# Fitting a two-helix minibinder to an rRNA methyltransferase surface

A protein surface that mixes greasy side chains, acidic groups and exposed backbone poses a chemical problem: a binder must cover the nonpolar parts while replacing the hydrogen bonds that polar groups would otherwise make with water. Here that surface belonged to the 23S rRNA (guanosine2251-2'-O)-methyltransferase from Marinilabiliaceae, possibly one domain of it, and the binder had 79 residues. All structures and effects on binding were computed, not measured.

Target sequence: MYQANKFFSDKLYRPFPEEVAPILIGWHLQTPQNAGSLLRLAANVGCRLVLFVKNKEEAVFKTAKMKYVAGVAYEMVNWSFCRSEDLLQHIPPQYSFVALETAPGSTNLLNTQLPDKMALMVGSERSGIPDEVNFHGQMDVHIPMLGPVKSMNVSHAAAVCLFEWMRQHLHLIH

Starting binder: SKKEKLEELRKKFIRGLEFLMKFAKKRLKEIIESAKKNNSEESKKKNKEKLKYLIETVSRELYNIAKRLERELKRILAQ

Computed backbone of the complex, before any changes:
Amino acid sequence: MYQANKFFSDKLYRPFPEEVAPILIGWHLQTPQNAGSLLRLAANVGCRLVLFVKNKEEAVFKTAKMKYVAGVAYEMVNWSFCRSEDLLQHIPPQYSFVALETAPGSTNLLNTQLPDKMALMVGSERSGIPDEVNFHGQMDVHIPMLGPVKSMNVSHAAAVCLFEWMRQHLHLIH
Amino acid sequence: SKKEKLEELRKKFIRGLEFLMKFAKKRLKEIIESAKKNNSEESKKKNKEKLKYLIETVSRELYNIAKRLERELKRILAQ
Repeated sequence: MYQANKFFSDKLYRPFPEEVAPILIGWHLQTPQNAGSLLRLAANVGCRLVLFVKNKEEAVFKTAKMKYVAGVAYEMVNWSFCRSEDLLQHIPPQYSFVALETAPGSTNLLNTQLPDKMALMVGSERSGIPDEVNFHGQMDVHIPMLGPVKSMNVSHAAAVCLFEWMRQHLHLIH
Repeated sequence: SKKEKLEELRKKFIRGLEFLMKFAKKRLKEIIESAKKNNSEESKKKNKEKLKYLIETVSRELYNIAKRLERELKRILAQ
């Protein structure tokens, strides 16, 4: 089997332009491992920014574990922690918030047109995305769970959504 | 009930506005303090850009909040 670096060495694909590349926002993630997994995902997709929102200063992650899980993505991805009141200053006004959440009124991700410039919000399994921020979301989408297990790890859920977004926006790649 | 769902919607709407207000107050205070400290042409240009960004962000989020309220009201009232 080819190593991934060898397979992609011919530059088969170009990254999305920065002005449309997705933004990923993790709300109150419970573990540094989930944050590290999201960083690696962002590096795979080509997200322009990852923000990890924290409510309290004492809830600081052990970044060593994040770095271990993220690998090279830890240094390659533009990411930071931020407080909730500072979130909007990091998000370009042209971007639309999409909440990935099982909520009343949410639509099936696989039947929903995602915005061209997407800021994807994912929350922890415990708390989800806070109501005050969710109300700023242009839409709520859920992943249809057809099997007997109805919950999904946040990094897996984000991957499904980001690659569905990619499928819808392949015309933005030259 | 519809009454309970409408009250929950009202609370979420208010919290969304408060979130936006907190952001706007903080950013505006920072711009004003920056303008008081430094009057250079470079500083004036940066503050102008920050103000433009603030206005664009507030305008977008007010529109989004209004559209969200409309969608949620329609959903509740159709039940």

The binder lay across two short target helices, one bearing Leu88 and Gln89 and the other Phe135 and His136, and reached the loop around Pro93. Each candidate was compared with the parent, meaning the best design up to that point.

## 1. p.Phe19Met

The change p.Phe19Met was predicted to be severely damaging. Phe19, on the binder's first helix, had rested against target Ser84, Leu88, Glu132, Val133 and His136, bridging both target helices. With methionine, no reliable binding arrangement emerged. A flexible chain probably could not fill that space as a flat ring did, and the parent was kept.

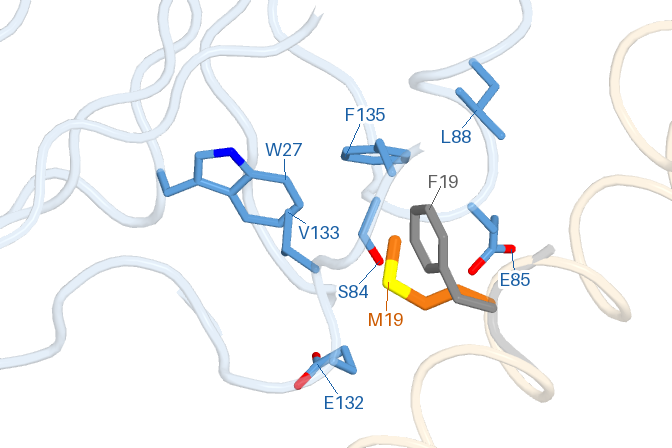
Binder p.Phe19Met near target Ser84, Leu88, Glu132 and Val133, with the old side chain gray, the new one orange and target residues blue. These views use one predicted model apiece and draw its polar contacts as dashes; the text goes by what most predictions agree on, which may be fewer bonds.

## 2. p.Phe19Tyr

At the same position, p.Phe19Tyr was predicted to be advantageous. Tyrosine preserved the ring's packing and added a hydrogen bond to the backbone of target Ser84, which plausibly outweighed the weakening of binder Arg60's contacts with the Pro93 loop. This candidate became the parent.

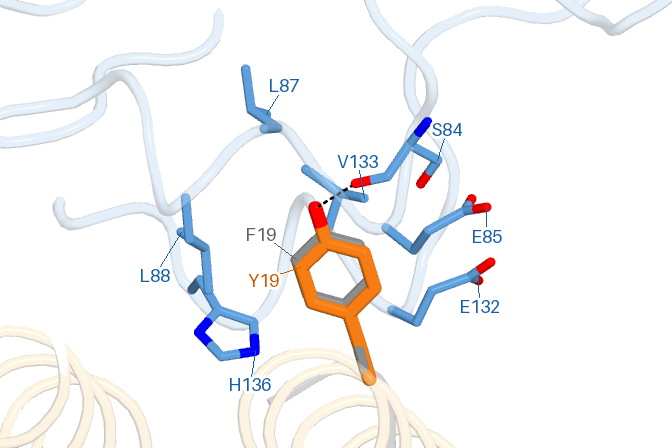
Binder p.Phe19Tyr among target Ser84, Leu88, Glu132, Val133 and His136.

## 3. p.Arg15Lys

The prediction for p.Arg15Lys was that it would be tolerated, with no real gain. Lysine still leaned on target Glu132 but lacked arginine's salt bridge to Asp131, suggesting that this ion pair contributed little. The parent stayed.

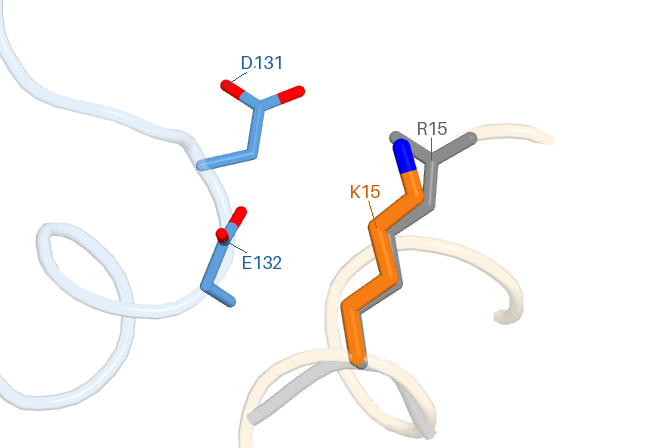
Binder p.Arg15Lys beside target Asp131 and Glu132.

## 4. p.Leu20Met, p.Arg60Leu and p.Asn64Met

Together, p.Leu20Met, p.Arg60Leu and p.Asn64Met were predicted to be highly damaging. Binder Leu20 had packed against target His136, while on the second helix Asn64 only grazed His136 and Arg60 brushed Pro93, Ser96 and Gln138. The candidate could not be placed dependably on the target and was dropped, with no single change identifiable as the cause.

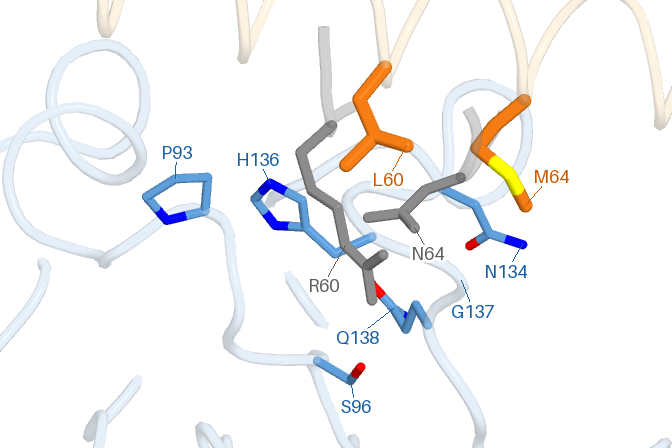
Binder p.Arg60Leu and p.Asn64Met near target Pro93, Ser96, His136 and Gln138.

## 5. p.Thr57Leu and p.Arg60Val

Pairing p.Thr57Leu with p.Arg60Val was predicted to be strongly damaging. Binder Thr57 had made only glancing contact with target Leu88 and Pro93, and Arg60 was similarly loose, yet their replacement left the complex without a well-defined arrangement. Nonpolar groups may have suited the loop's exposed backbone poorly, though such faint contacts explained little. Neither change was kept.

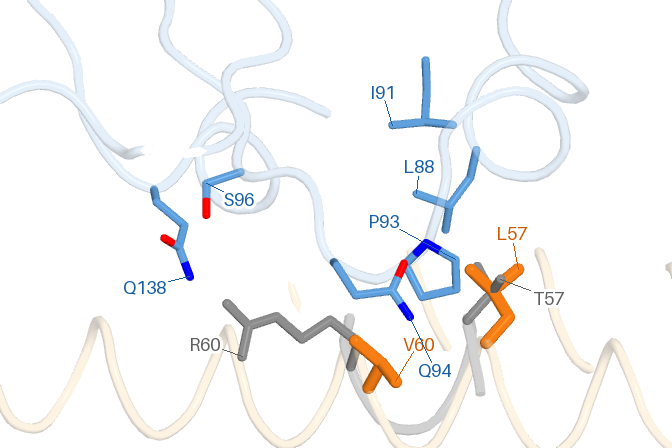
Binder p.Thr57Leu and p.Arg60Val near target Leu88, Pro93, Ser96 and Gln138.

## 6. p.Tyr53Phe and p.Glu56Ala

The combination of p.Tyr53Phe and p.Glu56Ala was predicted to be advantageous. Binder Phe53 gave up tyrosine's hydrogen bonds to the backbone of target Gln89 and Ile91 but still packed on Gln89 and Pro93. Ala56 touched Pro93 as glutamate had, and binder Arg60 gained a bond to the target's Tyr95 backbone. A less polar cover may have suited the proline ring, although the two changes were not separated. Both were carried forward.

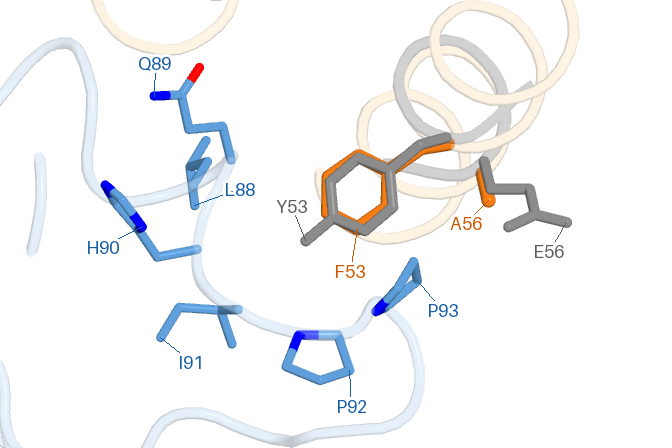
Binder p.Tyr53Phe and p.Glu56Ala around target Gln89, Ile91 and Pro93.

## 7. p.Phe23Met

On the first helix, p.Phe23Met was predicted to be damaging. The binder's phenylalanine had spanned target Leu88 and Gln89, whereas methionine reached only Leu88. The broader aromatic face apparently covered this helix better, so Phe23 remained.

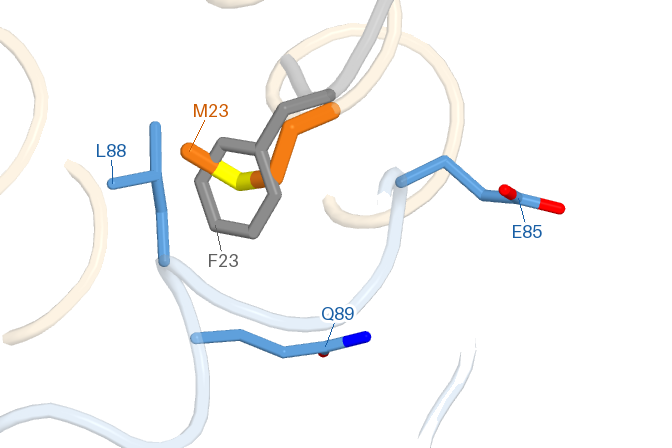
Binder p.Phe23Met against target Glu85, Leu88 and Gln89.

## 8. p.Glu61Arg

Reversing a charge with p.Glu61Arg was predicted to be advantageous. Binder Glu61 had packed on target Leu88 and His136 and hydrogen-bonded to the histidine. Arginine left His136, lay against Leu88, Pro93 and Phe97, and bonded to the backbone of Pro92 and Tyr95, while binder Arg60 lost its backbone bonds to that loop. A long aliphatic stem ending in hydrogen-bond donors seemed well matched to a nonpolar patch bordered by carbonyls. This became the parent.

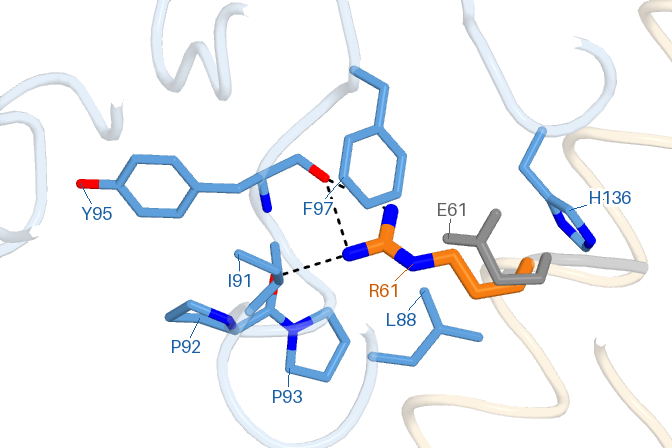
Binder p.Glu61Arg among target Leu88, Pro92, Pro93, Tyr95, Phe97 and His136.

## 9. p.Leu9Phe and p.Arg61Met

A candidate carrying p.Leu9Phe and p.Arg61Met was predicted to be severely damaging to binding. Binder Met61 packed on target Leu88, Phe97 and His136 but could not make arginine's backbone bonds. Binder Phe9 met target Phe135 as leucine had, while binder Leu69 lost its contact there. Binder Arg60 traded packing on Pro93 for a bond to its backbone. Either the missing donors or crowding around Phe135 could have been responsible, and both changes were discarded.

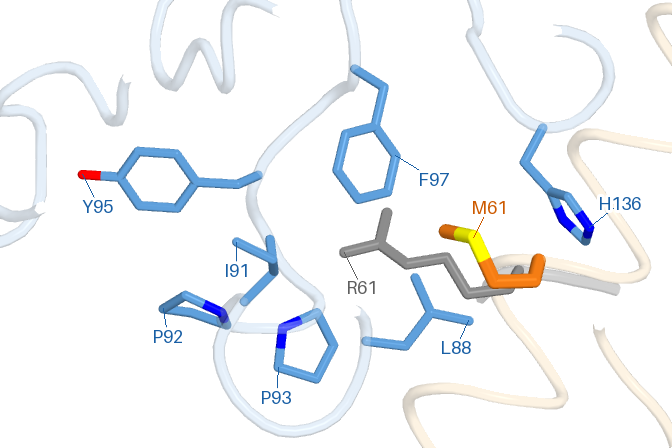
Binder p.Arg61Met near target Leu88, Pro92, Tyr95, Phe97 and His136.

## 10. p.Arg15Lys

Applied to the current parent, p.Arg15Lys was predicted to be tolerated. This time lysine retained both the salt bridge to target Asp131 and the packing on Glu132. Either basic residue appeared adequate beside this acidic pair, and Arg15 was left in place.

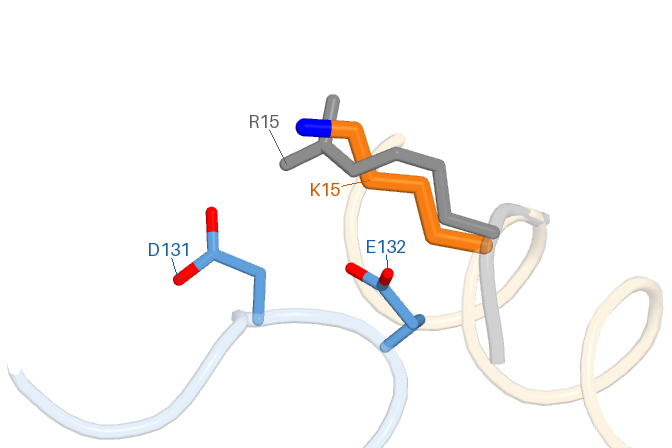
Binder p.Arg15Lys next to target Asp131 and Glu132.

## 11. p.Tyr19Leu, p.Ile65Pro and p.Arg75Tyr

Combining p.Tyr19Leu, p.Ile65Pro and p.Arg75Tyr was predicted to be very damaging. Binder Tyr19 had bridged the target helices, Ile65 had packed on target Phe135 and His136, and Arg75 had touched Gly105. No convincing complex formed in the model. Leucine lacked the ring and hydroxyl, and proline tends to break helices, so several causes were plausible. The parent stood.

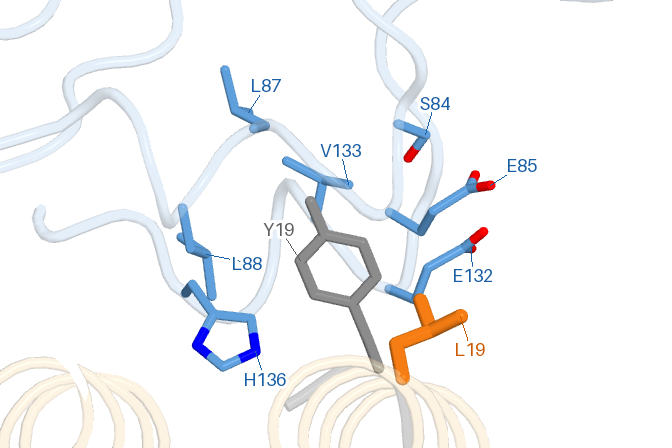
Binder p.Tyr19Leu laid onto the parent's pose, near target Ser84, Leu88, Val133 and His136.

## 12. p.Leu9Trp and p.Tyr19Leu

For p.Leu9Trp with p.Tyr19Leu, the predicted effect was heavily damaging. The changes put a bulky indole where binder Leu9 had met target Phe135 and removed the tyrosine bonded to target Ser84. The binder found no trustworthy placement, and the candidate was set aside. Every nonaromatic residue tried at position 19 had given this result, though only methionine was tested alone.

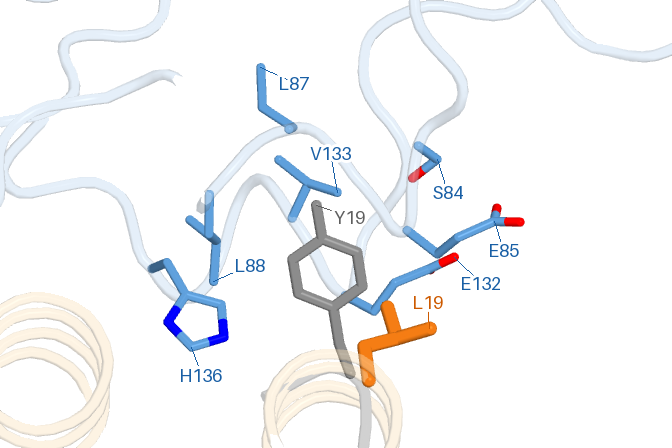
Binder p.Tyr19Leu superimposed on the parent's pose, with target Ser84, Leu88, Glu132 and His136.

## 13. p.Lys29Arg

The conservative change p.Lys29Arg was predicted to be tolerated. Neither side chain at this first-helix position touched the target consistently, and the loss of a salt bridge between binder Arg27 and target Asp86 had no evident cost. The parent was unchanged.

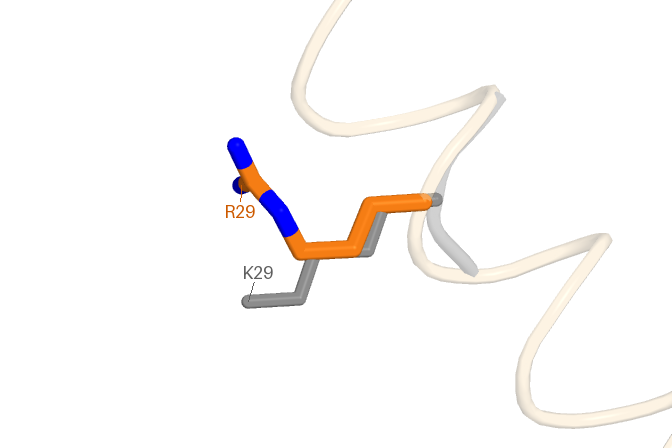
Binder p.Lys29Arg, with no target residue close enough to draw.

## 14. p.Leu73Ala

Shortening a side chain through p.Leu73Ala was predicted to be neutral. Position 73, late in the binder's second helix, had no lasting target contact in either form. Binder Lys26 came near the similarly charged target Arg83 without an apparent penalty. Leucine was retained.

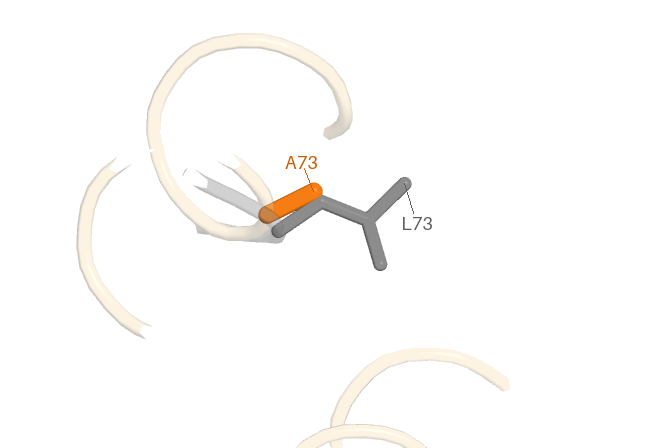
Binder p.Leu73Ala, with no target residue near enough to be shown.

## 15. p.Arg15Lys, p.Arg60Leu and p.Arg68Ser

As a set, p.Arg15Lys, p.Arg60Leu and p.Arg68Ser were predicted to be damaging. Binder Lys15 preserved its contacts, but Leu60 kept only target Pro93, losing Gln94 and a hydrogen bond to Ser96. Binder Ser68 still touched target Phe135 and bonded to the Gly137 backbone, but forfeited the Asn134 backbone bond and the Asp140 salt bridge. Since Lys15 alone was tolerated, the cost probably lay at position 60, 68 or both. None was adopted.

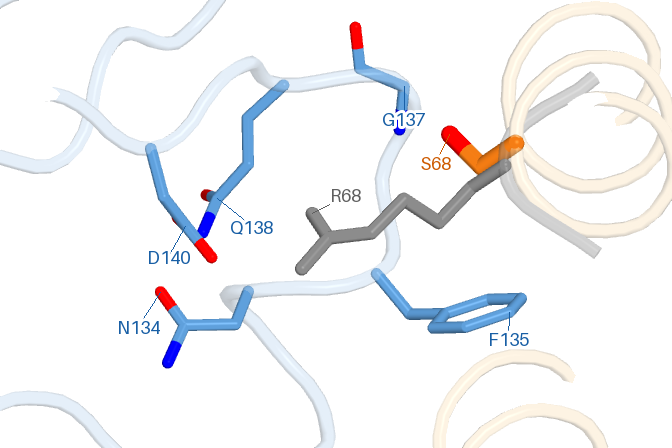
Binder p.Arg68Ser beside target Asn134, Phe135, Gly137 and Asp140.

## 16. p.Glu72Arg

The charge reversal p.Glu72Arg was predicted to be severely damaging. Binder Glu72 had no persistent target partner, whereas arginine formed a salt bridge with target Asp140, and binder Leu20 lost its packing on His136. Competition with binder Arg68 for Asp140 was conceivable, but the contacts did not account for so large an effect. Glu72 stayed.

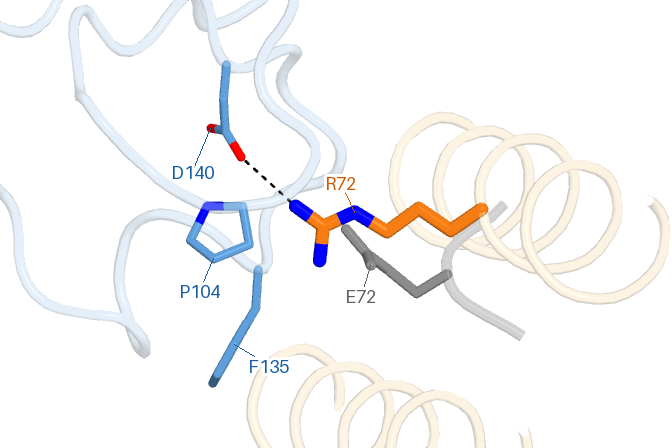
Binder p.Glu72Arg near target Pro104, Phe135 and Asp140.

## 17. p.Leu51Phe, p.Asn64Asp and p.Lys67Ala

Made together, p.Leu51Phe, p.Asn64Asp and p.Lys67Ala were predicted to be advantageous. Binder positions 51 and 67 had no stable target contact before or after, and Asp64 merely skimmed target Phe135 and His136, much as asparagine had skimmed His136. However, binder Arg60 gained hydrogen bonds to the backbone of target Pro93, Gln94 and Tyr95. Asp64, one helical turn away, may have helped orient it, but no change was tested alone. All three were kept.

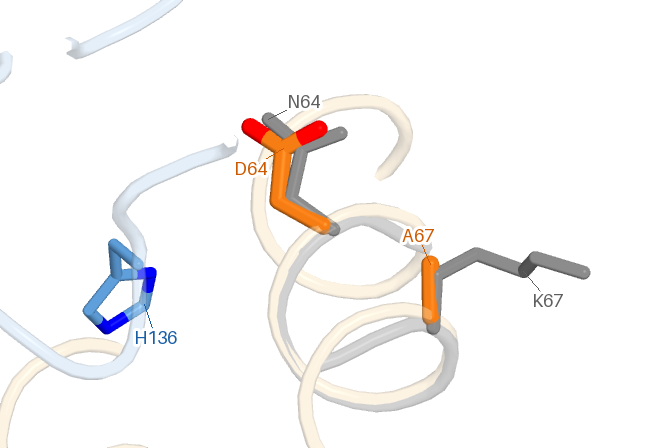
Binder p.Asn64Asp and p.Lys67Ala near target His136.

## The resulting design

Candidate 17 was the best overall, with a confidently modelled interface and far better predicted binding than the start. It carried p.Phe19Tyr, p.Leu51Phe, p.Tyr53Phe, p.Glu56Ala, p.Glu61Arg, p.Asn64Asp and p.Lys67Ala.

Final binder: SKKEKLEELRKKFIRGLEYLMKFAKKRLKEIIESAKKNNSEESKKKNKEKFKFLIATVSRRLYDIAARLERELKRILAQ

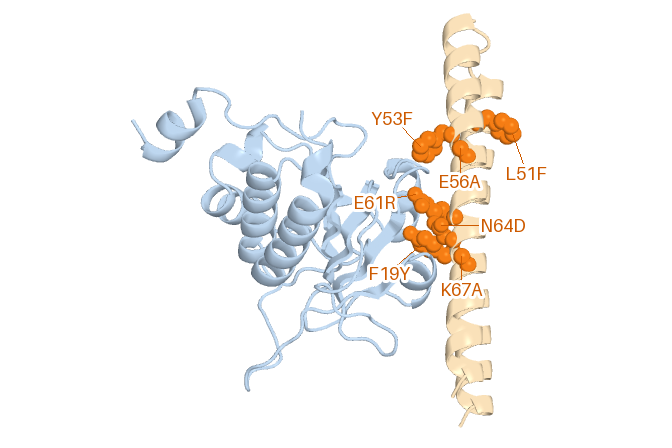
The final complex, with the target pale blue, the binder pale orange and side chains differing from the start as orange spheres.

## What the target wanted from a binder

The predictions favored aromatic rings on the binder's first helix: Tyr19 between the target helices, bonded to the Ser84 backbone, and Phe23 over Leu88 and Gln89. Binder Leu9, Phe13, Ile65 and Leu69 gave target Phe135 a nonpolar surround, while Phe53 and Ala56 covered Pro93. Along the second helix, the predictions favored arginines able to reach exposed backbone, with Arg60 and Arg61 at the Pro93 loop and Arg68 at target Asn134 and Gly137, where it also paired with Asp140. Binder position 15 accepted either arginine or lysine.

The computed results argued against nonaromatic residues at binder position 19, methionine at 23 and arginine at 72, despite its new salt bridge. Candidates that enlarged Leu9, put proline at 65 or replaced Arg60, Arg61 or Arg68 also fared worse, although those warnings came only from combined changes.